# A minibinder against an FeS cluster biogenesis domain

The surface covered by the binder lay on an FeS cluster biogenesis domain-containing protein from Bacillales, where a glycine-rich loop and its flanking strands met a neighbouring helix. Every structure and every effect on binding described here was predicted by computation, not measured.

Target sequence: MYFEMTKAAANFYKEELGVQKGEAVRFFVRGGEGFFFGVRKDECEPTDYQLKYNEVTFFIKPDDAWLYDGKKLVYQADNDKVGLLKA

Starting binder, a helical protein of 91 residues: SKEEEEERRRRELAEELMKKLKEIEKKLSKKEKEKFKEFINNFVIIIEGIKKSGTKAPAEEALEEAKALRNKAKGNKDLLAFAEYIIEKLQ

On the target, the loop carried G31, G32, E33 and F35, between strand residues V29 and F36. The helix supplied D63, W66 and L67, with D69 just beyond. Each design was made by editing the template, meaning the best binder so far.

## The binder's second and third helices

The starting binder had no reliably modelled position on the target, so its residues had no assignable partners. The first design combined E38N, I46E and K52A in helix 2 with A57D in helix 3. In the prediction, these edits appeared to impair binding. The placement stayed uncertain, leaving no contacts to explain the decline.

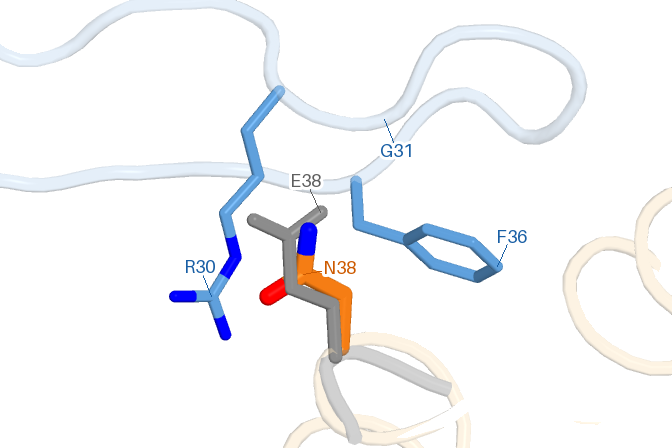
E38N near target R30, G31 and F36, with the old binder laid onto the new pose, the old side chain gray, the new one orange and target residues blue. The close-ups each come from a single predicted structure, whose polar contacts are dashed; the text follows the consensus of the predictions, so the two can differ.

P58R replaced a helix 3 proline, likewise without a known partner. Once it was introduced, the design became a weaker predicted binder. The arginine brought no settled docking arrangement, and the cause remained unclear.

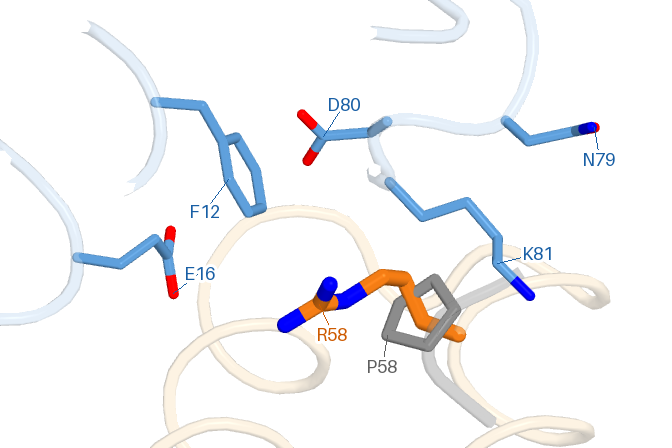
P58R near target F12, E16, N79, D80 and K81, with the old binder laid onto the new pose.

I46W and E61H put rings on helices 2 and 3, in place of an isoleucine and a glutamate with undefined contacts. The call for this pair was that predicted binding went down. Neither ring could be assigned a dependable partner.

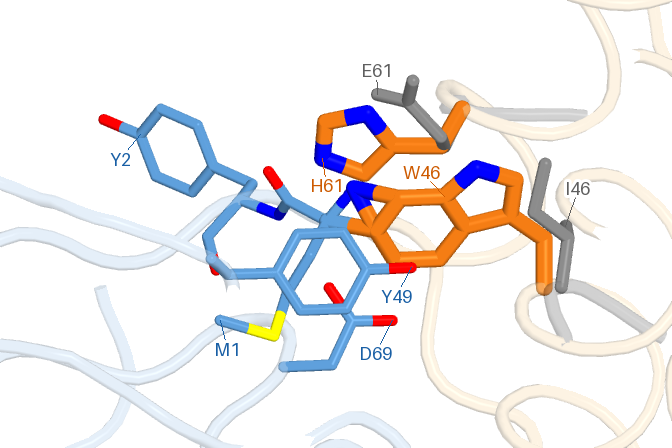
E61H and I46W near target M1, Y2, Y49 and D69, with the old binder laid onto the new pose.

E38Y and I45Y placed tyrosines on helix 2 of the same unplaced template. This design was flagged as probably looser in the prediction. Its modelled complex was too uncertain to implicate either tyrosine.

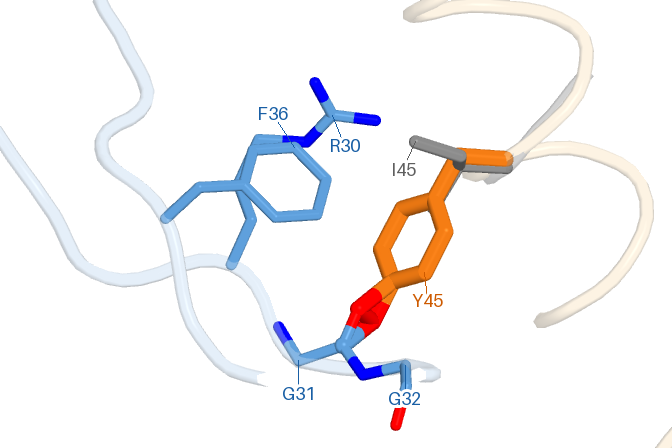
I45Y near target R30, G31, G32 and F36, with the old binder laid onto the new pose.

I46L changed only the branching of a side chain whose partners were still unknown. It appeared to impair computed binding. The binder again found no definite position, so contacts offered no explanation.

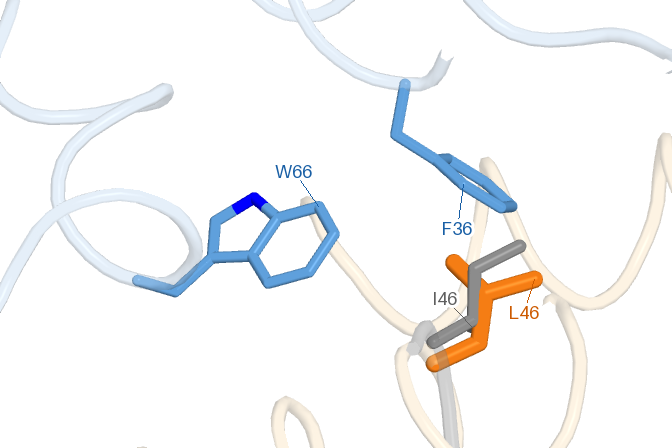
I46L with target F36 and W66.

## The binder's fourth helix

A81E added a charge to helix 4, replacing an alanine with no established contact. With it, the binder became neither tighter nor weaker in the prediction, and the starting sequence remained the template. E81 made no lasting contact with the target, which probably explained the indifference.

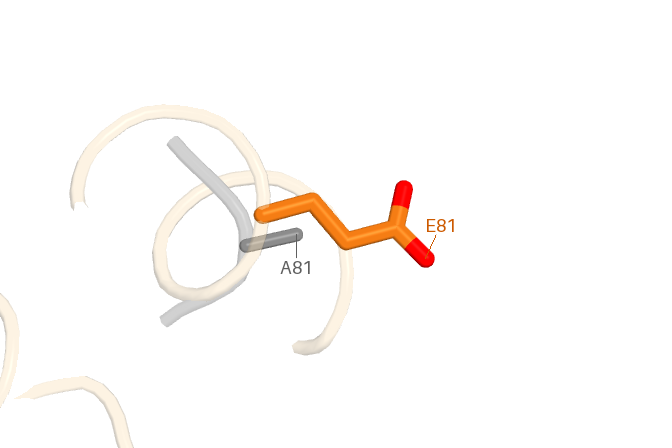
A81E, with no target residue close enough to be drawn.

## Opposite the target's D63 and W66

E61T exchanged the helix 3 glutamate, which had no assignable partner, for a short, neutral, branched residue. Here the call was that predicted binding went sharply up, and this design became the template. The binder now had a defined position, with T61 nestled against the target's F35 and W66. Those rings probably suited a compact side chain bearing a methyl group better than a carboxylate, which is costly to remove from water. The larger histidine had brought no such gain, although it came paired with I46W.

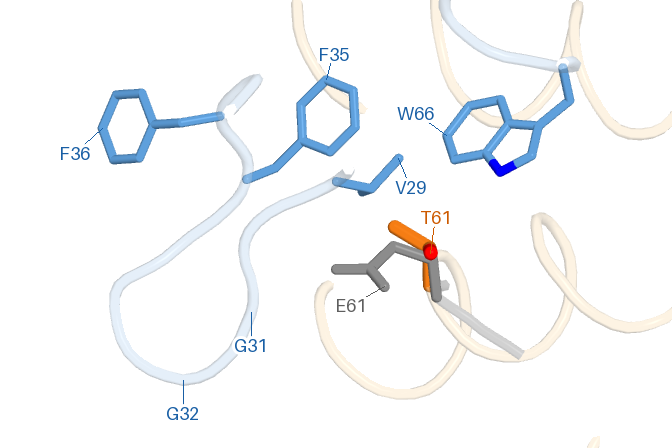
E61T among target V29, G31, G32, F35, F36 and W66.

The next design carried K52E, A57P, P58E and E64D. In the template, K52 formed a salt bridge with target D69, A57 rested on target D63, P58 lay against target W66, and E64 hydrogen-bonded to the backbone of target G32. Once these edits were in, the design became a much weaker predicted binder and lost its defined position. Charge repulsion between E52 and target D69 was plausible, as was the loss of proline packing against tryptophan, but neither was isolated.

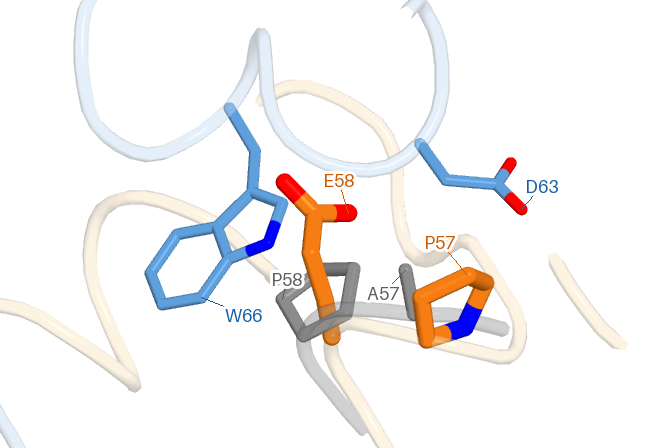
A57P and P58E beside target D63 and W66, with the variant laid onto the earlier design's pose.

A57V alone enlarged the alanine that sat against target D63. This edit appeared to impair modelled binding severely, and the binder could no longer be placed reliably. The approach may have been too close for a larger side chain, and valine is also less comfortable in a helix than alanine.

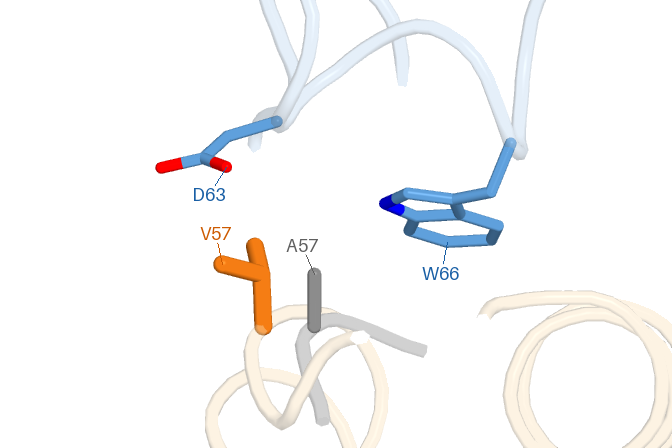
A57V beside target D63 and W66.

## Along the target's glycine-rich loop

E7K and E65Y came together. E7, in helix 1, had no persistent partner on the target, while E65, in helix 3, only grazed target F35. The pair was flagged as probably far tighter in the prediction, and both edits joined E61T in the template.

Y65 packed against target F35, and the binder's A68 gained contact with target E33, while K7 stayed out of the interface. Aromatic packing by the tyrosine was the likelier explanation. However, both edits also removed negative charge from a binder facing an acidic patch, so a contribution from K7 could not be excluded.

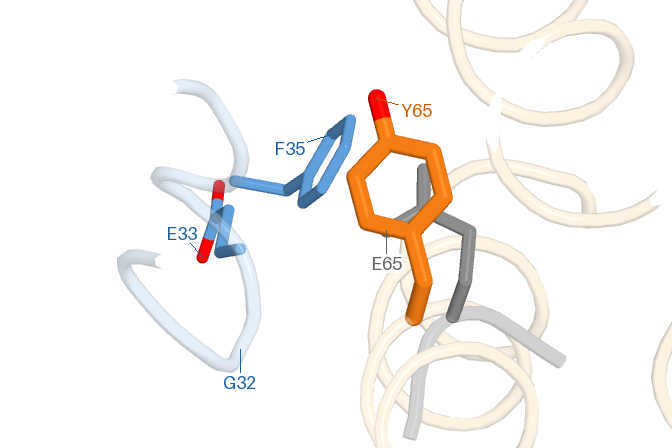
E65Y with target G32, E33 and F35.

N42Y, K52E, A57Y and E64S followed. Beforehand, N42 lay against target F35, K52 now only brushed target D69, A57 met target D63, and E64 held the backbone of target G32. The call for this set was that computed binding fell steeply.

Y42 hydrogen-bonded to the backbone of target G34 and leaned on target F36, while Y57 both packed against and hydrogen-bonded to target D63. E52 had no steady partner, and S64 merely skimmed target G31 and G32. Meanwhile, the binder's I45, I46 and T61 all lost their packing with target F35. The isoleucines shifted to target F36, and Y65 reached target G31. The new hydrogen bonds apparently could not repay the disrupted packing around target F35, though no single edit could be blamed.

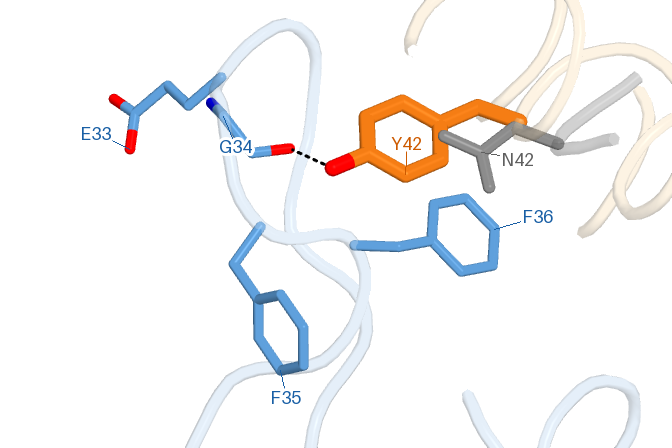
N42Y with target E33, G34, F35 and F36.

Another design combined G49E, A57F, E64D and K72G. G49 had lightly touched target W66, A57 had rested on target D63, E64 had bonded to the backbone of target G32, and K72 had formed a salt bridge with target E33. Together the edits appeared to impair predicted binding greatly, and no trustworthy placement survived. Added bulk at binder positions 49 and 57 could have crowded the target's helix, while glycine at 72 could not make the salt bridge. Their shares of the loss were inseparable.

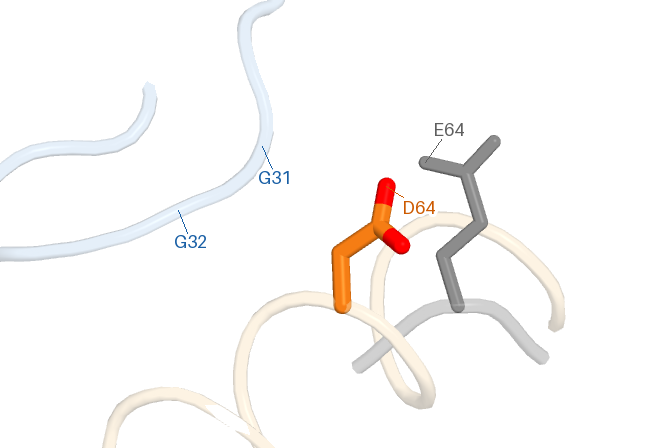
E64D beside target G31 and G32.

N42D, I46M, E64D and A68K edited residues facing the loop. N42 and I46 had packed against target F35, E64 had reached the backbone of target G32, and A68 had lain on target E33. With these introduced, the design became a far weaker binder in the model.

D42 kept its contact with target F35, but M46 only grazed target W66, D64 had no lasting partner, and K68 scarcely reached target G32. A new hydrogen bond from K52 to the backbone of target D69 did not compensate. Looser packing along the loop seemed a reasonable explanation for the group's effect.

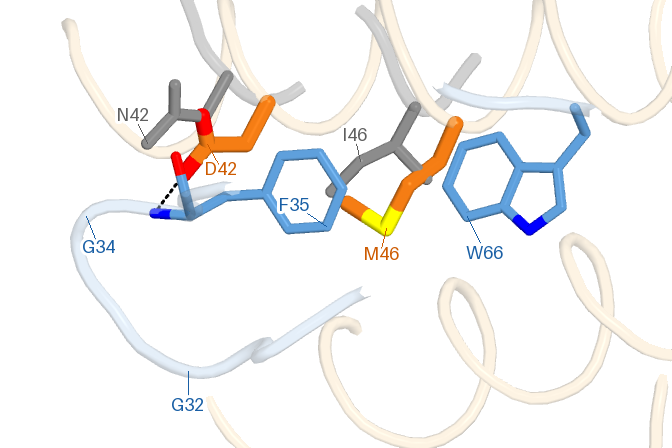
N42D and I46M with target G32, G34, F35 and W66.

Next came N42S, G49S, T61V and K72H. In the template, N42 met target F35, G49 brushed target W66, T61 sat against both rings, and K72 paired with target E33. The call was that predicted binding dropped a long way, and the docking became uncertain. Histidine, shorter than lysine and mostly neutral, was probably a poor salt-bridge partner. Valine kept threonine's shape without its hydroxyl, but the accompanying edits left open whether that hydroxyl mattered.

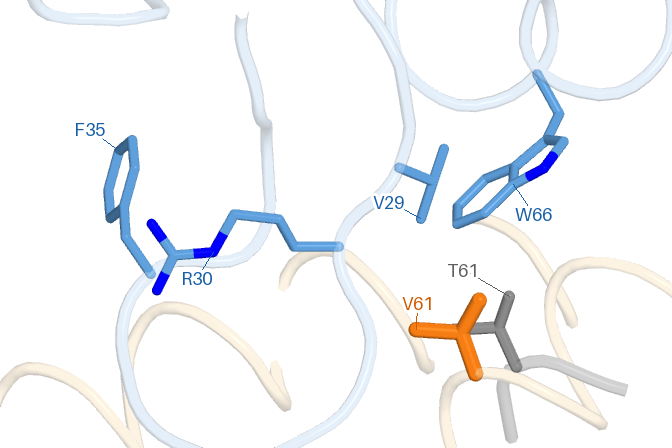
T61V with target V29, R30, F35 and W66.

## The binder's second and fourth helices

K51E and A81K changed residues in helices 2 and 4 that had no steady contact with the target. The design was flagged as probably indistinguishable from the template in predicted binding, and neither edit was kept. Both new side chains also stayed clear of the target, suggesting that these positions tolerated a change of charge.

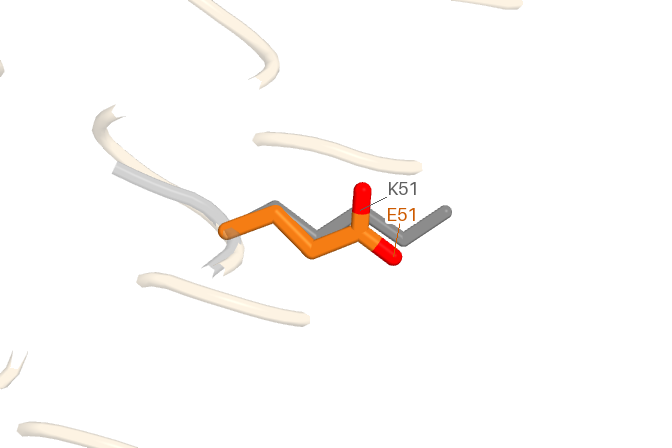
K51E, with no target residue close enough to be drawn.

F39L, N42K and I47F in helix 2 were combined with A83L in helix 4. Of the old residues, only N42 consistently touched the target, at F35. These edits appeared to improve predicted binding, and all were carried forward.

K42 hydrogen-bonded to the backbone of target F35 and packed against target F35 and F36. Lysine plausibly suited this spot because its methylene chain could lie along the rings while its amino group reached a backbone carbonyl. Elsewhere, I45 gained contact with target F36, A68 with target G32, and L69 with target E33. E64 lost its hydrogen bond to target G32, so that bond was evidently dispensable here. L39, F47 and L83 made no steady target contacts, but they may have adjusted the packing between the binder's helices, so K42 could not take sole credit.

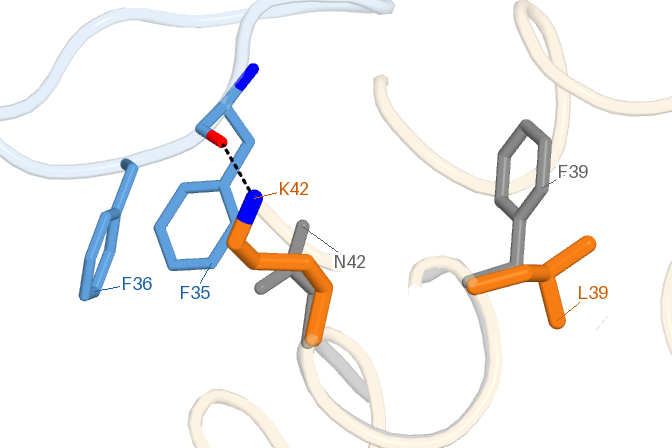
N42K and F39L with target F35 and F36.

## The whole interface

The best design overall carried E7K, F39L, N42K, I47F, E61T, E65Y and A83L. It was predicted to bind far better than the start, with a confidently modelled interface.

Final sequence: SKEEEEKRRRRELAEELMKKLKEIEKKLSKKEKEKFKELINKFVIIFEGIKKSGTKAPAETALEYAKALRNKAKGNKDLLAFLEYIIEKLQ

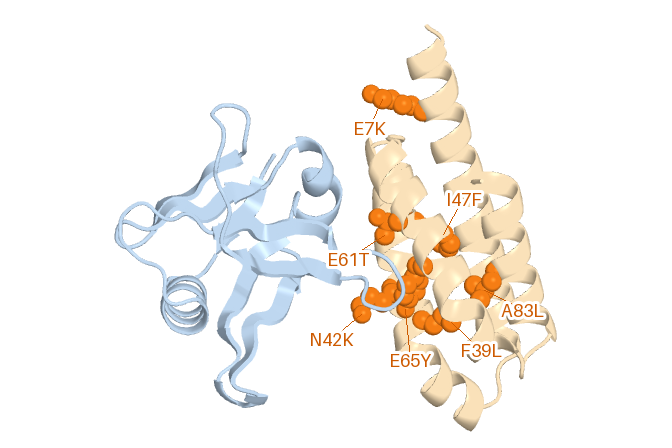
The whole final complex, with the target pale blue, the binder pale orange and side chains that differ from the start as orange spheres.

The predictions favored a binder that gathered closely around the target's F35. From helix 2, K42, I45 and I46 offered it aliphatic surfaces, with the lysine also bonding to its backbone. From helix 3, a compact, neutral T61 spanned target F35 and W66, and an aromatic Y65 covered target F35 and E33. Threonine at 61 was the only gain traced to a single edit. Around this centre, the favored design set P58 against target W66 and the nonpolar A68 and L69 along the loop, while the lysines K52 and K72 formed salt bridges with target D69 and E33, respectively.

The predictions argued against glutamate at binder position 61 and against enlarging A57. Every replacement of that alanine came in a poorer design, although only valine was tried alone. They also favored keeping isoleucine at 46, where even leucine set the starting binder back. More tentatively, since the evidence came from combined edits, they disfavored removing the positive charges at binder positions 52 and 72, or trading the packing around target F35 for hydrogen bonds elsewhere.